# Minibinder mutations against a tRNA pseudouridine synthase A

The target is tRNA pseudouridine synthase A from an unclassified Flavobacteriales bacterium, an enzyme that converts uridine to pseudouridine in tRNA. The sequence used may represent one domain.

Target: MKDFQKRYLLKISYVGTNYSGWQIQSNASSIQGSIMHCLKFLLNNEISLIVGAGRTDAGVHAINFFAHFDYLHELDCDHLSYKLNRFLSPDISIHYVRPISNNFHARFSAISRRYEYWISNFKDPFLYKRSYFLYNNIDFQKINDGAKIFIGTHNFSNFSKTKCSNNICIVHSTSWIQKKEVLVFSITANRFLHNMVRSIVGSLIYLGLNKITLTDLESYLNNENNCKFTYSVPACGLHLVNVKYPKKYSIEDN

The binder is an 85-residue minibinder.

Starting design: GRVFYTGELEDLDADELSELADDMAVYYADQFGYTVLDWWWAMDPDDHNIVIFYFQFMDDDGDEHRFALTAISIDGKLHLSLRRI

Folding the sequences together gives this model.
Amino acid sequence: MKDFQKRYLLKISYVGTNYSGWQIQSNASSIQGSIMHCLKFLLNNEISLIVGAGRTDAGVHAINFFAHFDYLHELDCDHLSYKLNRFLSPDISIHYVRPISNNFHARFSAISRRYEYWISNFKDPFLYKRSYFLYNNIDFQKINDGAKIFIGTHNFSNFSKTKCSNNICIVHSTSWIQKKEVLVFSITANRFLHNMVRSIVGSLIYLGLNKITLTDLESYLNNENNCKFTYSVPACGLHLVNVKYPKKYSIEDN
Amino acid sequence: GRVFYTGELEDLDADELSELADDMAVYYADQFGYTVLDWWWAMDPDDHNIVIFYFQFMDDDGDEHRFALTAISIDGKLHLSLRRI
Repeated sequence: MKDFQKRYLLKISYVGTNYSGWQIQSNASSIQGSIMHCLKFLLNNEISLIVGAGRTDAGVHAINFFAHFDYLHELDCDHLSYKLNRFLSPDISIHYVRPISNNFHARFSAISRRYEYWISNFKDPFLYKRSYFLYNNIDFQKINDGAKIFIGTHNFSNFSKTKCSNNICIVHSTSWIQKKEVLVFSITANRFLHNMVRSIVGSLIYLGLNKITLTDLESYLNNENNCKFTYSVPACGLHLVNVKYPKKYSIEDN
Repeated sequence: GRVFYTGELEDLDADELSELADDMAVYYADQFGYTVLDWWWAMDPDDHNIVIFYFQFMDDDGDEHRFALTAISIDGKLHLSLRRI
């Protein structure tokens, strides 16, 4: 019988500050490109392209990110993980490599994703490029009330930067949690549109600064093609913190 | 056949590639009588004129169908090869 390609899962974390996002693009450094370069060096040119769980834009971070690739031969996955971590920038960590079902697809098998957006209320050098430093005080009650509006099934076209044929997303949960050093927005959905979380957070900040009302916010969500919300918070505060997969793939739910 | 893009794929940025992927997904879903669930793409790290597009479709019975479309731009024209995955 001819050899079949075997599918391998990568669990990855990265600081996105010095990258033009996950996706390889011409004339720009990317997380995907960095990992592909190392894999091709270590495994020759016989590997497939790496397929990631989603797109993170320039400057966005990932705490728990997943990707897959195919390779013709058996791999010593622990040894490969070790070598990858030795060659990759300190910005990128490979938590593990392991075999996975050929039916697994890092993007299409995902059930949901969870993002956090981090806002600091003082200039904190330990959160530099990892949070959005916001000079103004925001009304915590208002941003809590606003966050609840997004829960459920909606057309999110007014919170996206790009044109898309399908703008329906199901948001499972939202929350604001004030921690000692950082205010954290958390959102979980089945899928996200381009720039969607950063636009949602931008709208909630405007609500909390009394620049828009709750009724204005509802209008953006209910009046899908009339007026996009135009403010987007900086990428540096955004973290992809979890991607959930069906239990049959034995991937941890963080 | 349908012409999705004329030019070199390496000249497209990530937003433009995503719009192309969406246009292709809509076209192929219509050809099969499927609904578009999602799409994706990956650019070859060594030849940016090679892009693989991925499609996730649903049929009328609720069953999922996945495809990969290898796209290569040569002299400003796309050469396409679709396969089920």

The site is mostly loops, including target residues 23–27, 49–55, 103–109 and 162–166, with a helical part at Gln32, Met36 and Lys40. All structures here are models, so every effect on binding is a prediction, not a measurement. Each mutant is built on and compared with the baseline, the best design so far.

## E10I + D22N + I52V + R66E

Predicted affinity decreases sharply. The mutant has no reliable pose, so only the old contacts are known. Binder Glu10 makes a backbone hydrogen bond to target Ser26, Asp22 bonds to target Ser165, Ile52 rests on target Leu49, and Arg66 reaches target Asn103, Phe108 and Ser109. The loss cannot be assigned to one mutation, and the starting design remains the baseline.

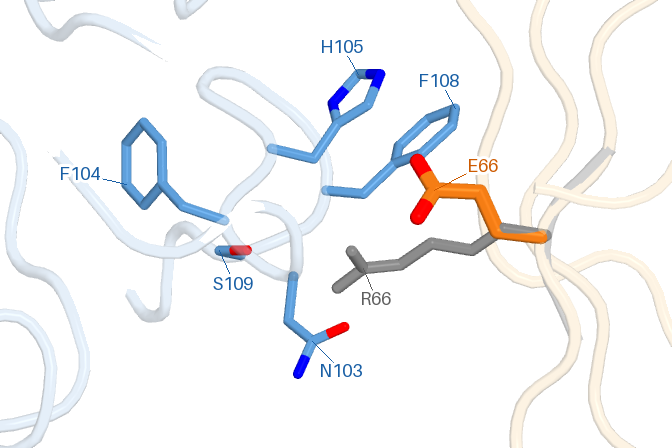
R66E, overlaid on the baseline pose near target Asn103, Phe108 and Ser109, with the old side chain gray, the new one orange and target residues blue. Each close-up shows one of several predicted models, with close polar atoms joined by dashes; the description keeps to bonds found in a majority of the models.

## D22T

Computed binding goes down steeply. In the binder's first helix, Asp22 lies against target Cys164 and Ser165 and hydrogen-bonds to the serine's side chain and backbone. Thr22 only grazes Ser165, and binder Asp15 loses its packing on target Thr162. The shorter, branched threonine probably cannot reach the same partners. Asp22 stays.

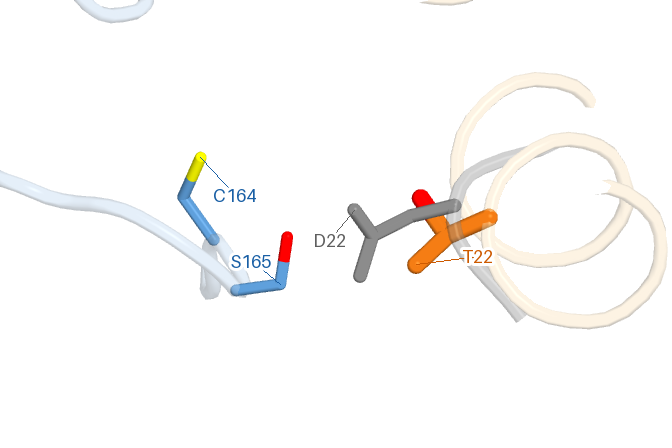
D22T beside target Cys164 and Ser165.

## P45I

This mutant scores above the baseline. In a binder loop, Pro45 contacts target Ile24, Met36, Lys40 and Leu49. Ile45 gives up Leu49, keeps the others and adds target Gly33 and His37, suggesting that a larger nonpolar group covers the target helix more fully. The mutant becomes the baseline.

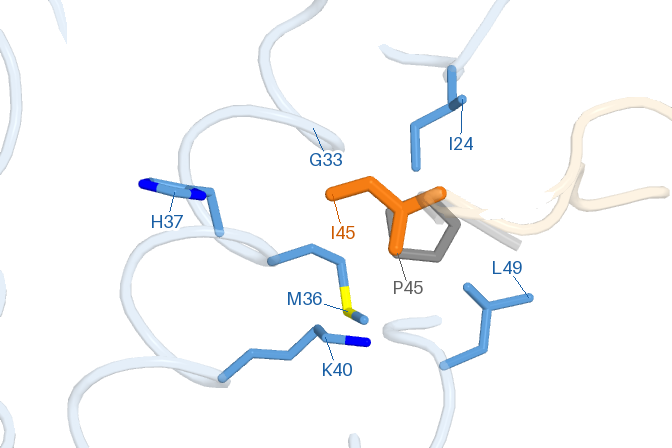
P45I among target Ile24, Gly33, Met36, His37, Lys40 and Leu49.

## D13N + A14L + R66L

The calculation strongly disfavors this combination, and it is dropped. No dependable pose emerges. In the baseline, binder Asp13 skims target Gln25, while Ala14 packs against it and bonds to it through the backbone. Leucine might crowd that spot, and at binder position 66 it cannot supply arginine's hydrogen bond to the target Asn103 backbone.

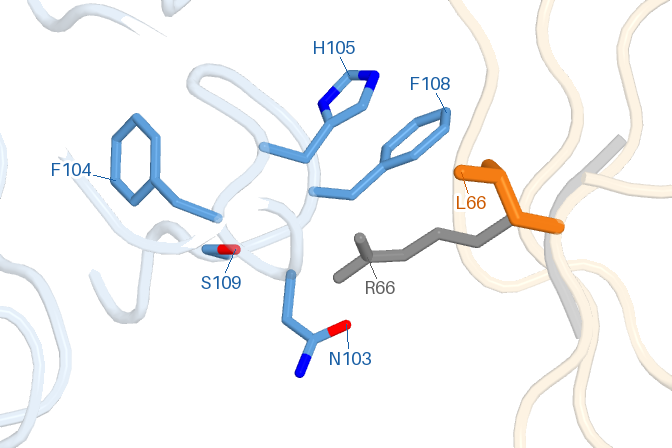
R66L, overlaid on the baseline pose near target Asn103, Phe108 and Ser109.

## W40E + A42D + I45P + M58E

Predicted affinity increases. On the binder's first strand, Trp40 lies against target Gln23, Gly54, Arg55, Arg107 and Phe108. Glu40 instead forms salt bridges with both arginines and a hydrogen bond to Gln23. Binder Asp42 bonds to target Gln32, which alanine hardly reaches.

The restored binder Pro45 touches target Ile24 and Leu49, and Glu58 has no stable contact. Binder Trp39 gains packing on target Arg55, while Asp15 loses its salt bridge to that arginine and Ala14 its bond to target Gln25. Matching a basic, polar patch plausibly outweighs these losses, although no mutation is isolated. All four carry forward.

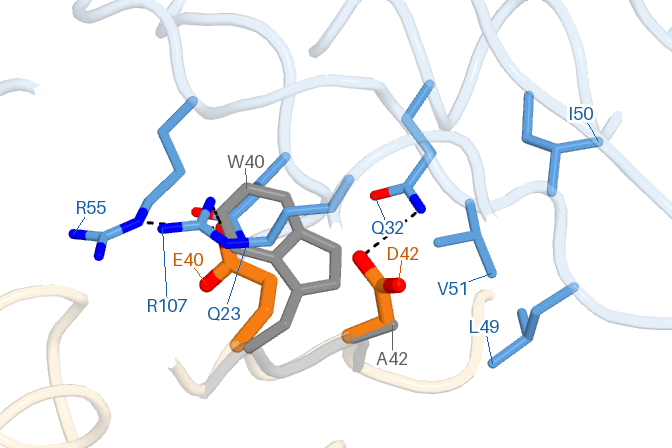
W40E + A42D with target Gln23, Gln32, Arg55 and Arg107.

## D15E + P45E + H48V + Y54I

The mutant scores far below the baseline and is discarded. Its pose is too uncertain to interpret. Binder Asp15 has only marginal contacts to lose, but the other mutations alter firmer ones: Pro45 on target Ile24 and Leu49, His48 bonded to target Ser26, and Tyr54 on target Val51 and Phe108. A charge beside nonpolar residues and a missing hydrogen bond may both contribute.

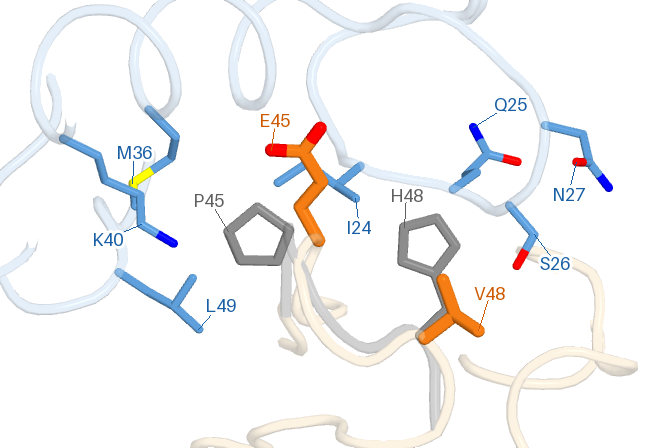
P45E + H48V, overlaid on the baseline pose near target Ile24, Ser26 and Leu49.

## E40D + Q56L + I72T

Computed binding goes up. Binder Asp40, though shorter than glutamate, retains the bond to target Gln23 and the salt bridges to Arg55 and Arg107. On the binder's second strand, Leu56 gives up glutamine's hydrogen bond to the target Phe108 backbone but still packs on that residue, where a nonpolar neighbor may suit the ring. Binder position 72 has no stable contact.

Nearby, binder Asp42 gains packing on target Leu49 as Ile52 loses it, and Tyr54 leaves target Val51. The source of the gain is unresolved, and the whole set enters the baseline.

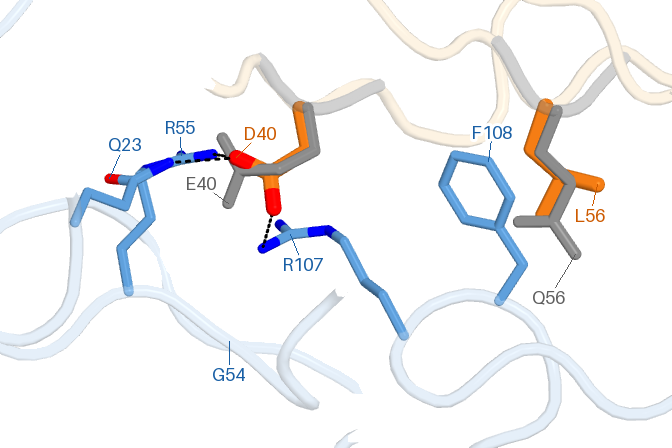
E40D + Q56L with target Gln23, Arg55, Arg107 and Phe108.

## V36D + D40S + D46S + F55L

These mutations are computed to be highly unfavorable and are not kept. The model cannot place the binder with confidence. Binder Val36 and Phe55 have little target contact in the baseline, whereas Asp40 pairs with target Arg55 and Arg107, and Asp46 with target Lys40. Neutral serines cannot form those salt bridges, which is a plausible cause.

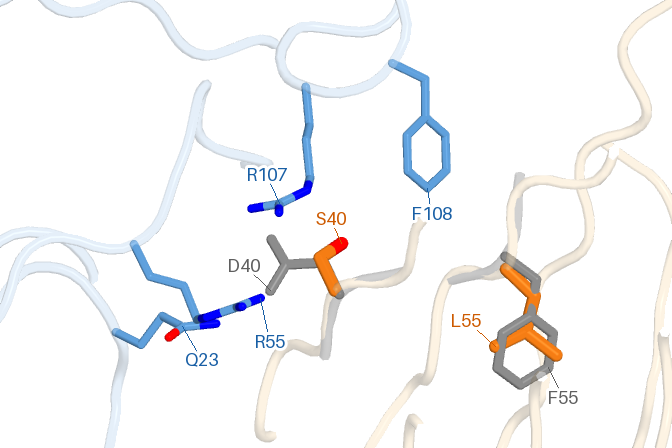
D40S + F55L, overlaid on the baseline pose near target Gln23, Arg55, Arg107 and Phe108.

## I52L

Predicted affinity is essentially unchanged. Binder Ile52 no longer touches the target consistently, and neither does leucine, so this conservative exchange has little to alter at the interface. The baseline keeps Ile52.

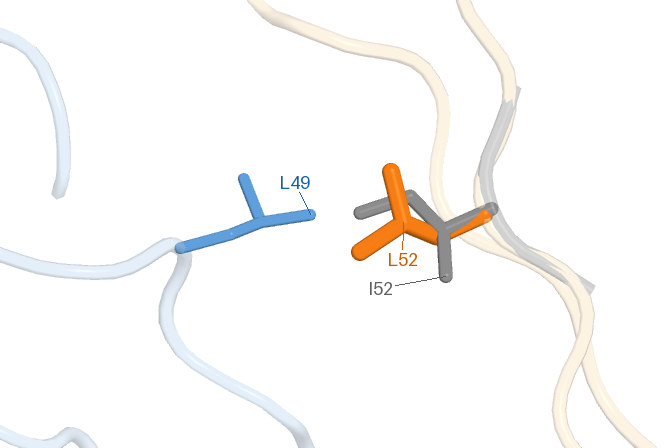
I52L near target Leu49.

## P45G + Y54I + L56N

Computed binding goes down, and the baseline stands. Binder Gly45 loses proline's packing on target Leu49 and only brushes Ile24. Binder Ile54 and Asn56 both still contact target Phe108, but Arg66 loses its bond to target Ser109. Reduced nonpolar coverage and a more flexible loop could explain the decline.

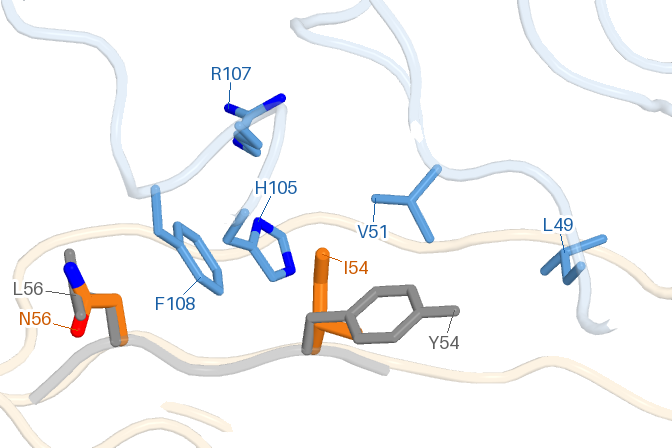
Y54I + L56N near target Val51, Arg107 and Phe108.

## D15A + D42L + D46N + H48P

The calculation disfavors this set, so it is left behind. Binder Leu42 packs on target Leu49 and Val51 but cannot bond to Gln32. Binder Asn46 loses the salt bridge to target Lys40, Pro48 the bond to target Ser26, and Ala15 most contact with target Thr162. Binder Asp40 also loses its bond to target Gln23. Added packing, here and at binder positions 38, 41 and 45, apparently fails to replace the polar contacts.

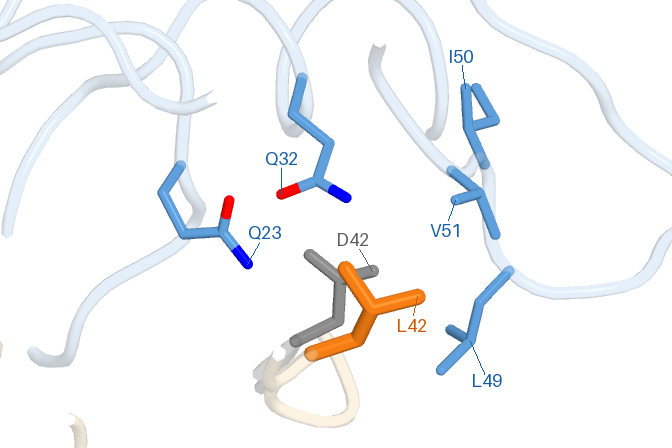
D42L among target Gln32, Leu49 and Val51.

## D22N + L37R + W41L + R66N

Predicted affinity decreases by a wide margin. Binder Asn22 reproduces aspartate's contacts with target Cys164 and Ser165, and Arg37 adds a backbone bond to target Asn166. Binder Leu41 keeps the backbone bond to target Gln23 but loses tryptophan's packing. Binder Asn66 loses the bonds to target Asn103 and Ser109 and scarcely meets Phe108. The contacts thus point toward positions 41 and 66, without separating them. Nothing is retained.

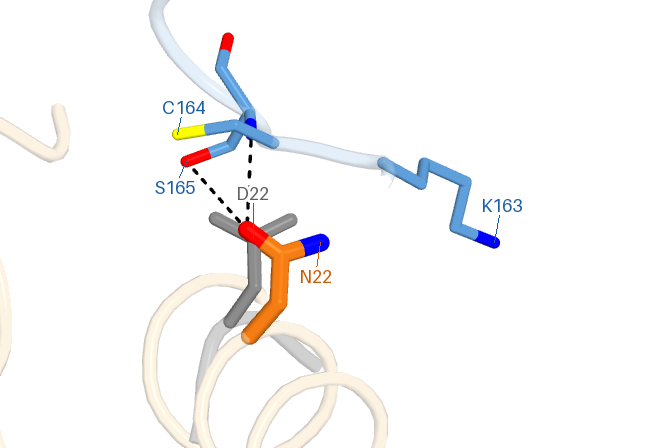
D22N beside target Lys163, Cys164 and Ser165.

## R2K + D23E + D42N + F67Y

This mutant scores about level with the baseline, which is kept. Binder positions 2, 23 and 67 make no lasting target contact. Binder Asn42 preserves the bond to target Gln32 and trades packing on Leu49 for a bond to the Ile50 backbone, suggesting that hydrogen bonding matters more than charge here. Binder Asp40 loses its salt bridge to target Arg107, while Asp38 gains packing on that arginine and Ile52 on target Leu49.

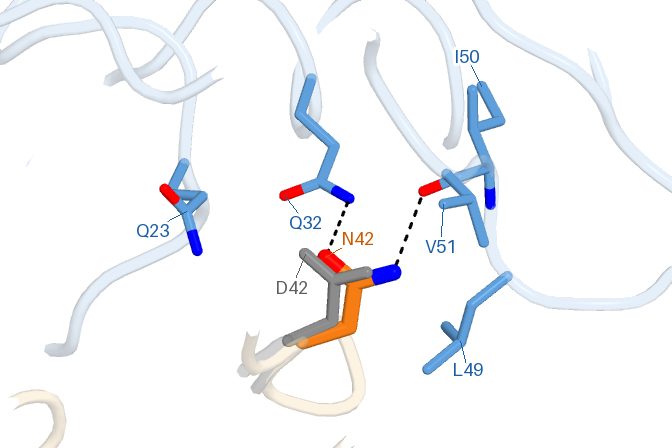
D42N with target Gln32, Leu49 and Ile50.

## D38N + M43H + D46N + R66E

Computed binding goes down markedly, leaving the baseline in place. Binder Asn38 and Asn46 make hydrogen bonds where the aspartates made salt bridges, to target Arg107 and Lys40 respectively. Binder His43 keeps target Ile24 but loses Gln25. Binder Glu66 still lies on target Phe108 but no longer bonds to Asn103 or Ser109; a carboxylate cannot donate hydrogen bonds as arginine does. The polar losses probably add up, despite a few new contacts elsewhere.

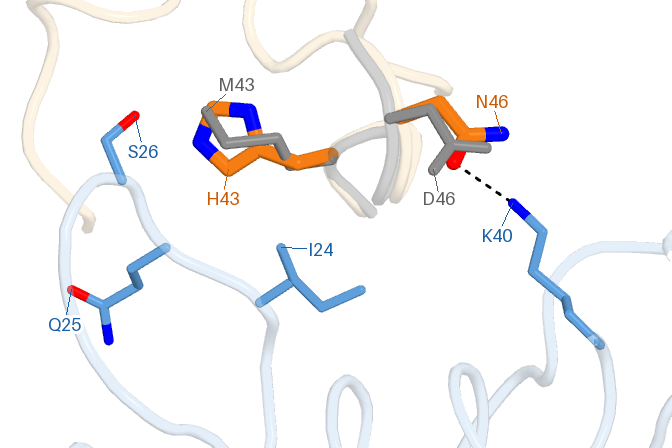
M43H + D46N near target Ile24, Gln25 and Lys40.

## D15Y + S18E + D44M + I85T

The calculation shows no clear preference, and the mutant is not adopted. Binder Tyr15 extends packing from target Thr162 to Lys161 and His194. Binder Glu18 gains a salt bridge to target Arg55 and bonds to Thr162 and His194. Binder positions 44 and 85 have little or no contact. The richer interface does not explain the flat outcome.

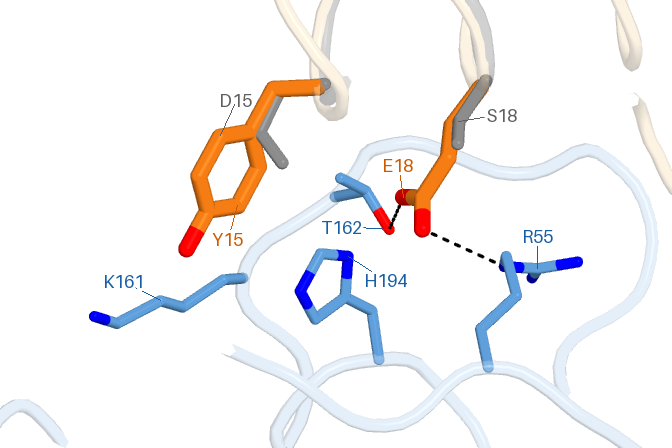
D15Y + S18E with target Arg55, Lys161, Thr162 and His194.

## Final design and target preferences

The best design is the baseline reached with E40D + Q56L + I72T. It differs from the start by W40D + A42D + Q56L + M58E + I72T, with Pro45 restored. Its predicted affinity is much higher, and its interface is modeled with confidence.

Final design: GRVFYTGELEDLDADELSELADDMAVYYADQFGYTVLDWDWDMDPDDHNIVIFYFLFEDDDGDEHRFALTATSIDGKLHLSLRRI

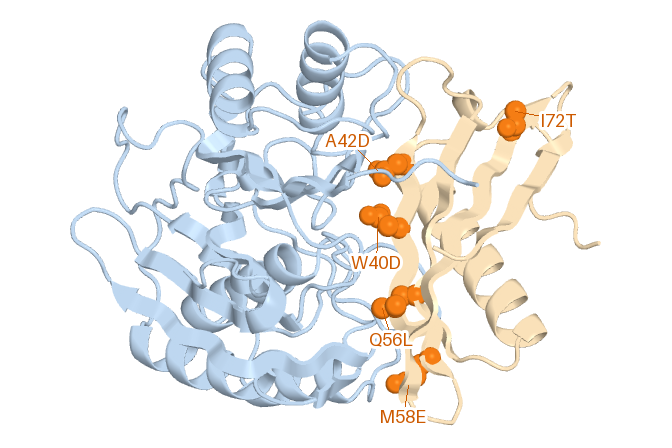
The final complex, with the target pale blue, the binder pale orange and side chains that differ from the start as orange spheres.

The predictions favor acidic binder residues facing the target's basic ones: position 40 at Arg55 and Arg107, position 38 at Arg107, and position 46 at Lys40. Binder Trp39 and Trp41 add backbone bonds to target Arg107 and Gln23. Position 42 appears to suit a small polar group that bonds to target Gln32. Asp22 and His48 bond to target Ser165 and Ser26.

Nonpolar packing is favored at binder position 45, where isoleucine scores above proline in the one direct comparison. Binder Met43 covers target Ile24 and Gln25, while Tyr54, Leu56 and Arg66 surround target Phe108.

The calculations argue against threonine at binder position 22, and against combinations that neutralize Asp38, Asp40 or Asp46, strip packing from position 45, or replace His48. Every mutant lacking Arg66 scores far below its baseline, although each carries other mutations too. Extra contacts alone do not ensure higher predicted affinity.